Designing a minibinder for the metalloprotease SPCC1442.07c

The target was the ubiquitin and WLM domain-containing metalloprotease SPCC1442.07c of Schizosaccharomyces pombe.

Target sequence: GSIYTFNELVVLDYPHKDRALRYLERLRDDTGIKKIMDSHRWTVPLLSEMDPAEHTRHDSKTLGLNHNQGAHIELRLRTDRYDGFRDYKTVKSTLIHQLTHNVHGEHDSSFWELFRQLTKEADAADLL

Starting binder: QSIEDALAEYFRRNPDEAVEMIERMIRAIRRARRRGDPSARELVRVARRLRLAFIAATQSSPRVRRALVELIQFLSRLR

The predicted pose of the binder on its target:
């Protein structure tokens, strides 16, 4: 397969971890995600489920993280109850957001322009 | 330059050291927890922060990547 992909998918030892793994596999194999990874020549060594107990504040949650320009991307897959899963379209959009951080570290105008472009590219690939 | 950045650069250049450090951290945490040692919580906190330092080595070292995966999964089981 293409080298522009996610090399290793990691899930945590919580209930329904097989569903969490399939969730990451669905994202890896998503036509839109594959298209933008190929187009931008991105390889991500490690795509992991974010620990549902971490990065949570009273009034906010971190939905994704990009470490070291794509070396490791984390995604919040689970709801607060740990046995439920977040909406696929929302998590996919979060992944595109994290992939945008491969190029832009700050949420400035260049970041949002690239994010919109990547979203359009992924949406277009889904229609084909 | 932060201590985490310096460690990330060191482990990028020394992937075998990164693997050894990860393994030592896991063993130290297991030992502290078996003994009921209150330092176990601090060791876990340190391990979670040091996780970031190993990430730079994962791009060029599958061995570090696998060791880091083991650490991530180990830490999640400590709840």
């Amino acid at each position: 397969g293409s080298i522009y992909t996610f090399n290793e998918l990691v899930v945590l030892d919580y209930p329904h971890k097989d569903r969490a793994l399939r969730y990451l596999e669905r994202l890896r194999d998503d036509t839109g995600i594959k298209k933008i990874m190929d187009s931008h020549r991105w390889t991500v060594p490690l795509l992991s489920e974010m620990d549902p107990a971490e990065h949570t504040r009273h009034d906010s949650k971190t939905l994704g993280l990009n470490h070291n320009q794509g070396a490791h991307i984390e995604l919040r897959l689970r709801t607060d109850r740990y046995d439920g899963f977040r909406d696929y379209k929302t998590v996919k959009s979060t992944l595109i957001h994290q992939l945008t951080h491969n190029v832009h570290g700050e949420h400035d105008s260049s970041f949002w322009e690239l994010f919109r472009q990547l979203t359009k590219e992924a949406d277009a690939a889904d229609l084909l | 330059q932060s201590i985490e950045d310096a460690l990330a650069e060191y482990f990028r250049r020394n992937p075998d050291e990164a693997v050894e450090m990860i393994e030592r951290m896991i063993r130290a945490i297991r030992r502290a927890r078996r003994r009921g040692d209150p330092s176990a919580r601090e060791l876990v906190r340190v391990a979670r922060r040091l996780r970031l330092a190993f990430i730079a080595a994962t791009q060029s070292s599958p061995r570090v990547r696998r060791a880091l995966v083991e650490l991530i999964q180990f830490l999640s089981r400590l709840r």

Nobody measured binding; every structure and outcome here was computed by a prediction model.

The first candidate changed threonine 58 to isoleucine and glutamine 59 to leucine in the binder's third helix. Predicted affinity stayed about level, so the starting design remained the baseline. Gln59 had rested against the target's Pro45 and Ala71, which Thr58 only grazed. The greasier version could not be placed reliably, leaving its contacts unknown.

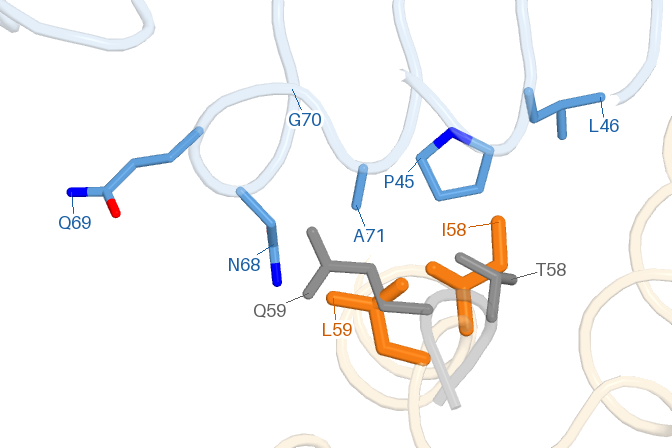
Threonine 58 to isoleucine and glutamine 59 to leucine near target Pro45 and Ala71, with old side chains gray, new ones orange and target residues blue. Throughout, dashed lines are the polar contacts of just the one model drawn; the discussion ignores those that don't recur across predictions.

Next came glutamine 59 to arginine, with isoleucine 72 to leucine in helix four. Predicted binding was much stronger, and both were kept. Arg59 still touched the target's Pro45 and added hydrogen bonds to its backbone at Thr43 and Gln69, plausibly because a long arginine can reach several carbonyls. Leu72 made only light contact, though neither mutation was tested alone.

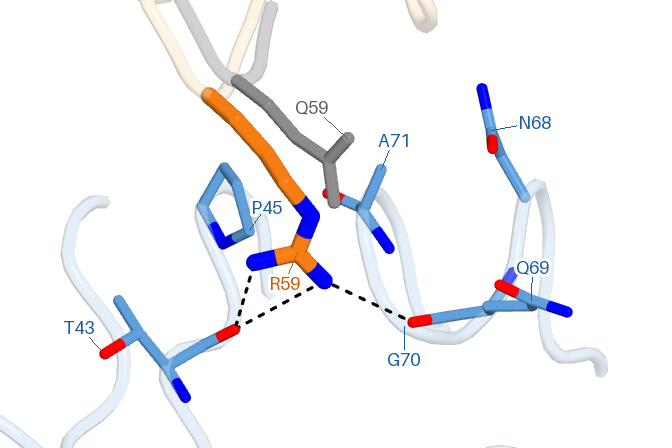
Glutamine 59 to arginine near target Thr43, Pro45 and Gln69.

Valine 69 to alanine, in helix four, increased predicted affinity and joined the baseline. The smaller side chain still met the target's Val10, and the binder's Gln73 now did too. Trimming it may have let the helix settle closer.

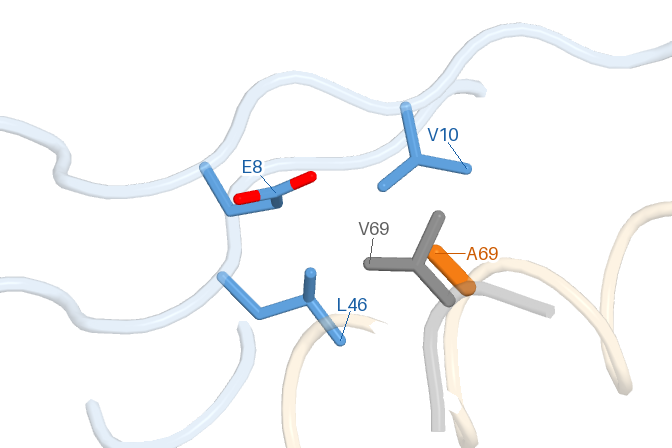
Valine 69 to alanine near target Val10 and Leu46.

On the same helix, leucine 68 to aspartate with leucine 72 to asparagine made predicted binding far weaker. Leu68 had leaned on the target's Leu46, which Leu72 also brushed. No dependable complex emerged, probably because polar groups are costly to bury against a leucine.

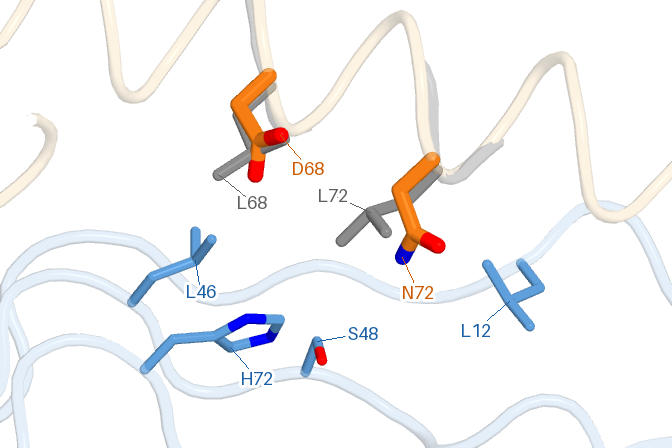
Leucine 68 to aspartate and leucine 72 to asparagine, overlaid on the baseline pose near target Leu46 and His72.

Another candidate combined leucine 52 to isoleucine, arginine 59 to threonine and glutamine 73 to tyrosine. By the model, it was much less likely to bind, and its placement was uncertain. Threonine seemed too short to keep Arg59's bonds to the target backbone, but the other mutations could also have contributed.

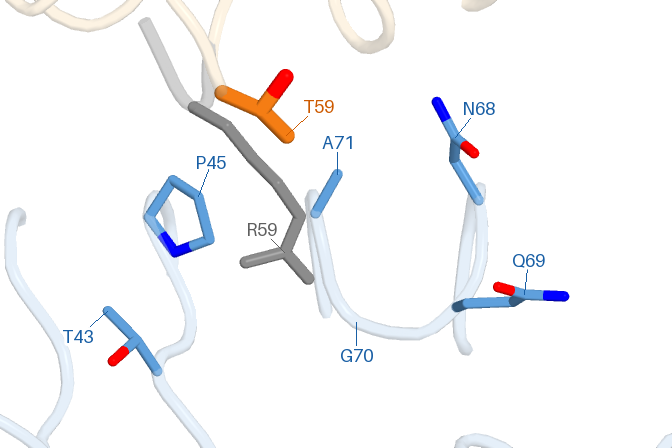
Arginine 59 to threonine, overlaid on the baseline pose near target Thr43 and Gln69.

With arginine 51 to glutamine, arginine 59 to isoleucine and leucine 72 to proline, predicted affinity decreased sharply. There was no trustworthy pose to inspect. Still, an isoleucine side chain cannot donate Arg59's hydrogen bonds, and proline may well have disrupted helix four.

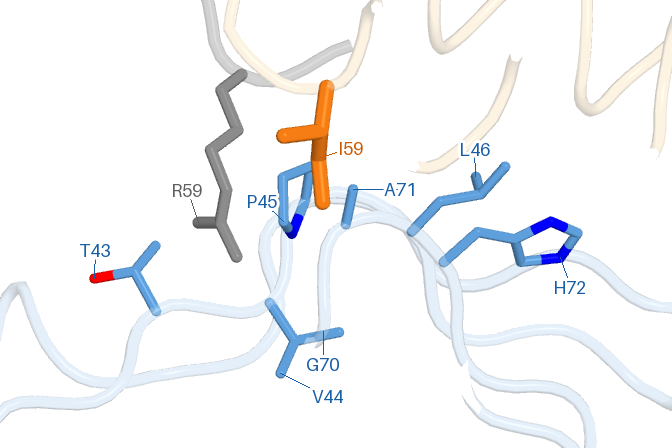
Arginine 59 to isoleucine, overlaid on the baseline pose near target Thr43 and Pro45.

Arginine 51 to valine in helix three, paired with glutamine 73 to arginine in helix four, gave much weaker predicted binding. Val51 lost a faint contact with the target's Glu54. Gln73 had touched the target's Val10 and hydrogen-bonded to its Val11 backbone, whereas Arg73 only skimmed that stretch. Either loss could have mattered.

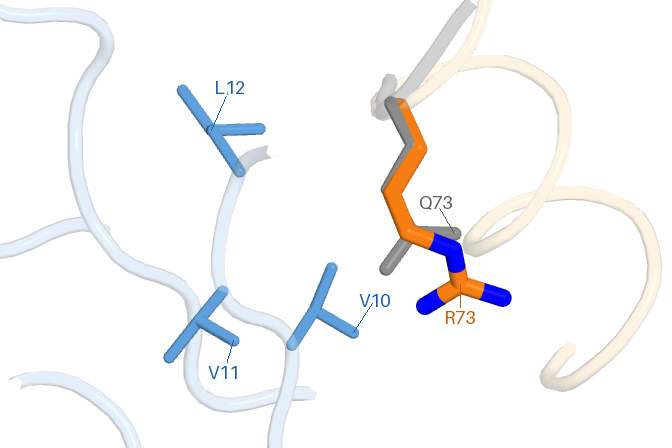
Glutamine 73 to arginine near target Val10, Val11 and Leu12.

Then came arginine 59 to asparagine and serine 76 to histidine. Predicted affinity decreased steeply, and the model found no convincing arrangement. Asparagine probably lacked arginine's reach to the target backbone, while histidine may have crowded the target's Leu12, where the small Ser76 of helix four had sat.

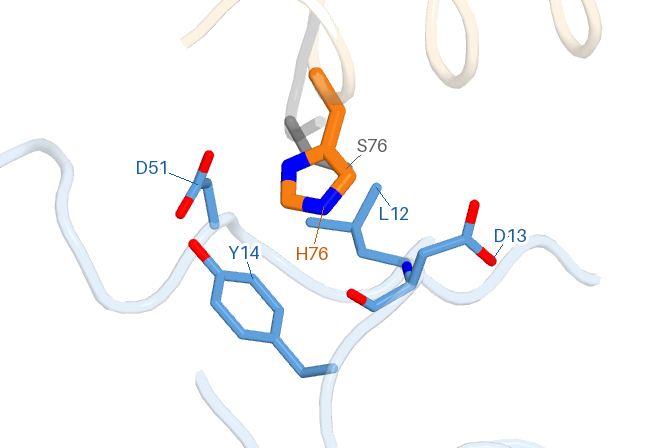
Serine 76 to histidine near target Leu12 and Asp13.

Changing arginine 51 to lysine and serine 76 to methionine left the binder far less likely to bind, by the model. Its position was unresolved. Lysine preserved the charge that had lain near the target's Glu54, so bulk beside the target's Leu12 was a plausible, unproven cause.

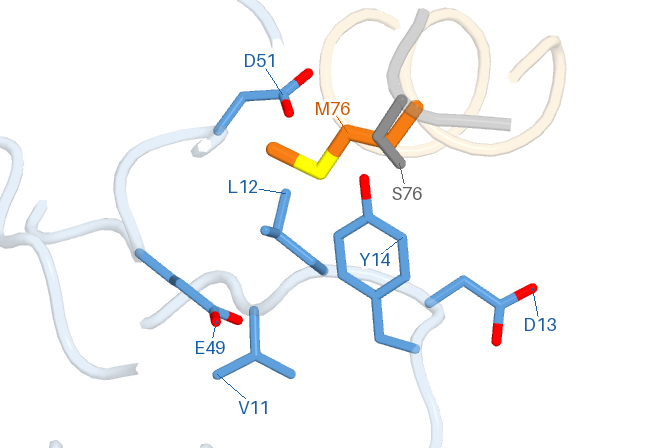
Serine 76 to methionine near target Leu12 and Tyr14.

The next candidate carried arginine 48 to leucine in helix three and glutamine 73 to methionine. Predicted binding was much weaker. Leu48 removed a positive charge near the target's Glu54, and Met73 could not hydrogen-bond to the target's Val11 backbone. New contacts from the binder's Ser76 and Arg77 to the target's Asp13 apparently did not compensate.

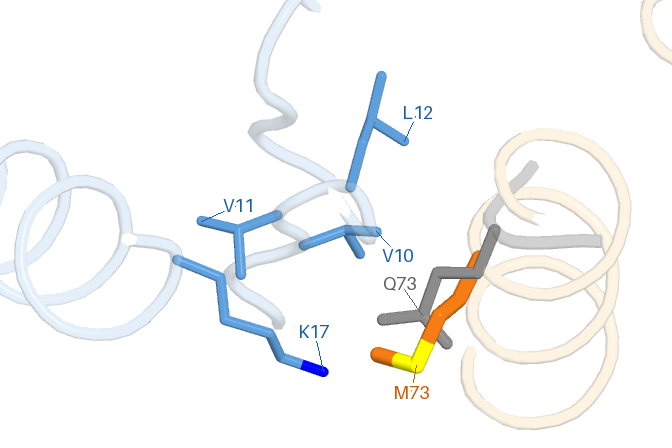
Glutamine 73 to methionine near target Val10 and Val11.

In helix three, isoleucine 55 to threonine and threonine 58 to leucine increased predicted affinity, giving a new baseline. Thr55 kept contact with the target's His67 but gave up its Ala71 and His72. Leu58 took over both while still covering the target's Pro45, and the binder's Arg65 formed a salt bridge with the target's Glu8. The hydrophobic bulk seemed better placed one turn along the helix.

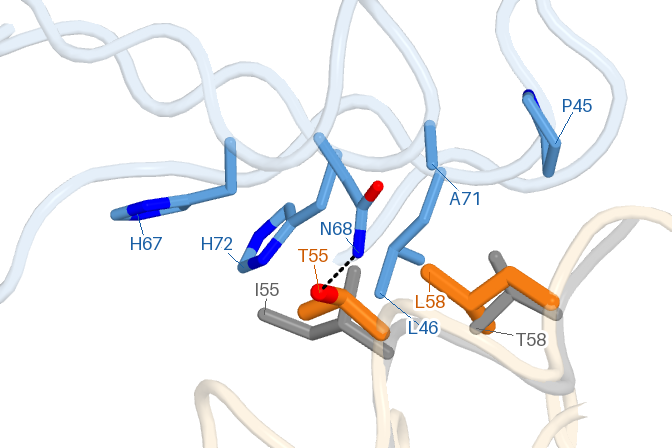
Isoleucine 55 to threonine and threonine 58 to leucine near target Pro45, His67 and Ala71.

Leucine 52 to phenylalanine, arginine 65 to lysine and leucine 72 to valine together decreased predicted affinity greatly. Phe52 still lay against the target's His67, but Lys65 lost the salt bridge to the target's Glu8, and the binder's Ala69 left the target's Val10. Even conservative swaps may have loosened helix four.

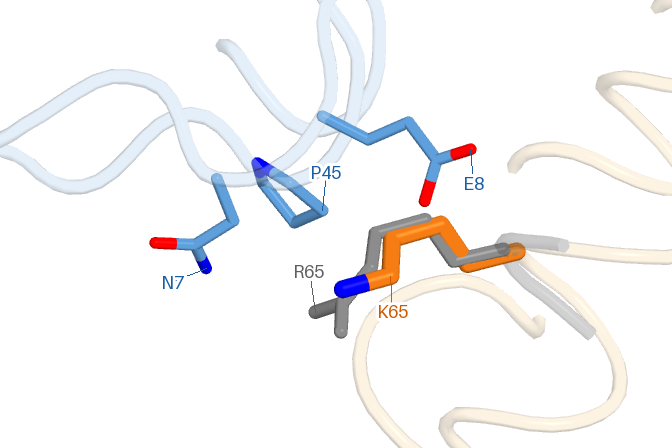
Arginine 65 to lysine near target Asn7, Glu8 and Pro45.

Near the end of helix four, serine 76 to arginine and arginine 77 to asparagine made predicted binding far weaker. The original pair had touched the target's Leu12 and Asp13, respectively, and the candidate had no reliable pose. Again, a larger residue at 76 may not have fitted.

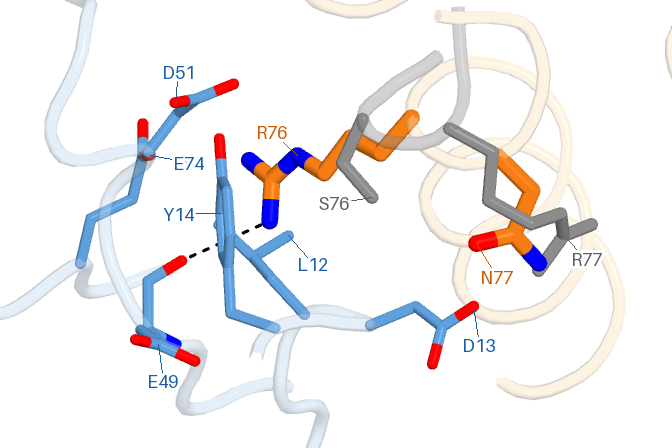
Serine 76 to arginine and arginine 77 to asparagine near target Leu12 and Asp13.

Valine 64 to alanine was then paired with glutamine 73 to arginine. By the model, this candidate was more likely to bind, and it became the baseline. Position 64, in helix four, had no stable target contact before or after. Arg73 traded the target's Val10 and Val11 for its Leu12, and the binder's Arg77 gained a salt bridge to the target's Asp13, while Arg65 lost its own. Given its earlier showing, Arg73's value seemed to depend on context.

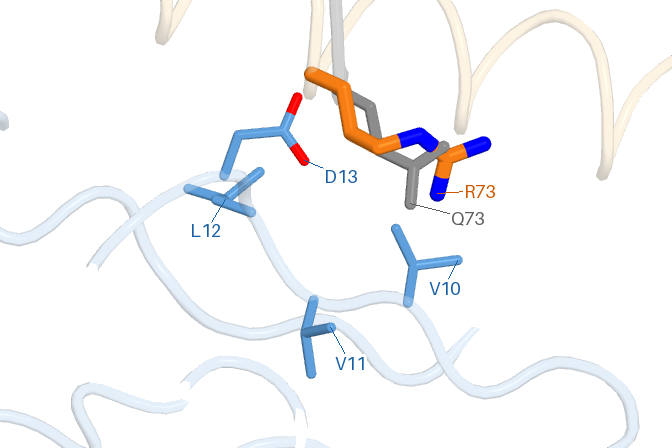
Glutamine 73 to arginine near target Leu12 and Asp13.

Aspartate 37 to serine, in a loop, with leucine 52 to serine, in helix three, decreased predicted affinity sharply. Leu52 had rested on the target's His67, while Asp37 had no lasting target contact. Without a credible pose, lost packing could not be distinguished from an effect on the binder's fold.

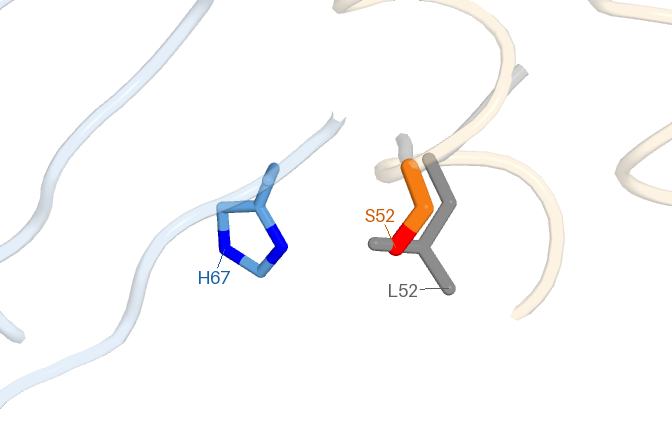
Leucine 52 to serine, overlaid on the baseline pose near target His67.

Alanine 8 to serine, in helix one, left predicted binding essentially unchanged and was not kept. Neither side chain engaged the target consistently.

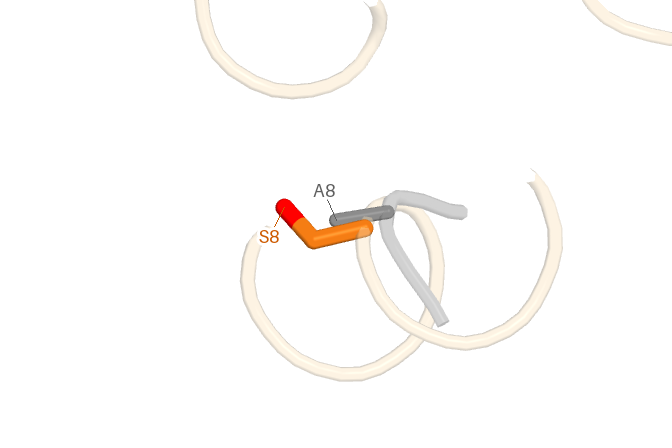
Alanine 8 to serine, with no target residue close enough to draw.

Alanine 8 to serine and leucine 52 to serine returned alongside threonine 55 to alanine. Predicted binding was stronger, and all three were carried forward. Thr55 had by then been hydrogen-bonding to the target's Asn68; Ala55 sat against its His67 instead. Asn68 now bonded to the binder's Ser8, Arg12 and Ser52 backbone, and the binder's Arg51 gained a salt bridge to the target's Glu74. Smaller side chains on helix three may together have let helix one approach.

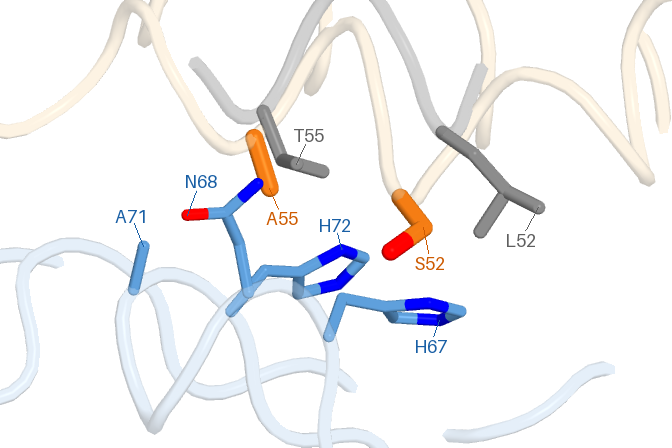
Threonine 55 to alanine and leucine 52 to serine near target His67 and Asn68.

Methionine 21 to glutamate in helix two, with arginine 63 to lysine in helix four, greatly decreased predicted affinity. Neither original residue had steadily touched the target, and the candidate could not be placed with confidence, so the contacts did not explain this result.

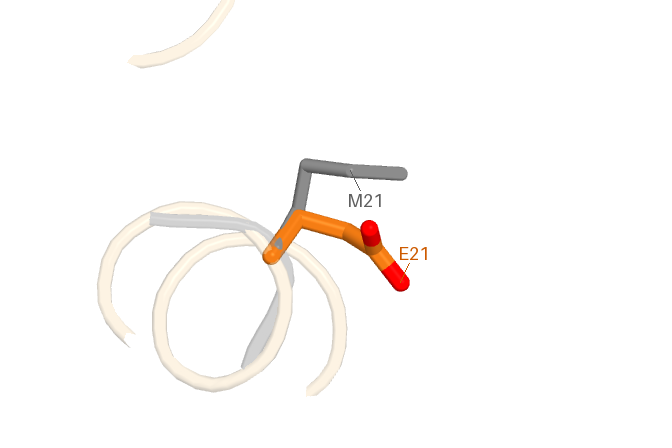
Methionine 21 to glutamate, overlaid on the baseline pose with no target residue close enough to draw.

The best design was therefore the baseline that had acquired Ser8, Ser52 and Ala55, on top of Leu58, Arg59, Ala64, Ala69, Leu72 and Arg73. Its predicted binding was much stronger than the starting design's, with a confidently modelled interface.

Final binder: QSIEDALSEYFRRNPDEAVEMIERMIRAIRRARRRGDPSARELVRVARRLRSAFAAALRSSPRARRALAELLRFLSRLR

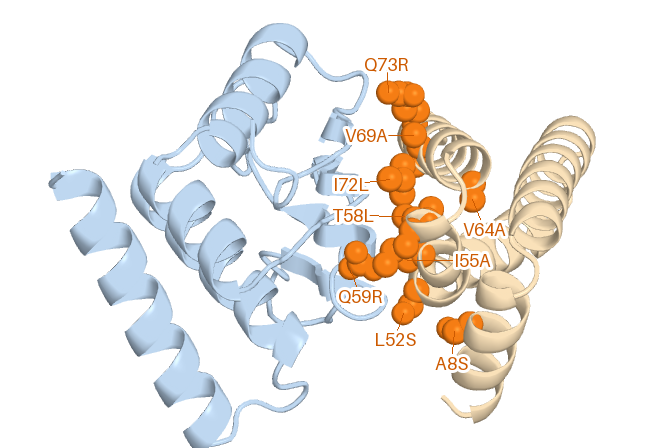
The final complex, with the target pale blue, the binder pale orange and side chains that differ from the start as orange spheres.

So what did this target want? On the binder's third helix, the predictions favored arginine at 59 to reach the target backbone at Thr43 and Gln69, leucine at 58 over its Pro45 and Leu46, and arginine at 51 for its Glu54 and Glu74. Small residues at binder positions 52 and 55 were favored in combination with Ser8, which joined Arg12 in bonding to the target's Asn68.

On helix four, they favored Arg65 for the target's Glu8, Leu68 and Leu72 for the surface around its Leu46 and His72, and small residues at 69 and 76 against its Val10 and Leu12. They disfavored candidates that replaced Arg59, enlarged Ser76, or put polar residues or proline in place of those leucines, although each of those mutations came with others.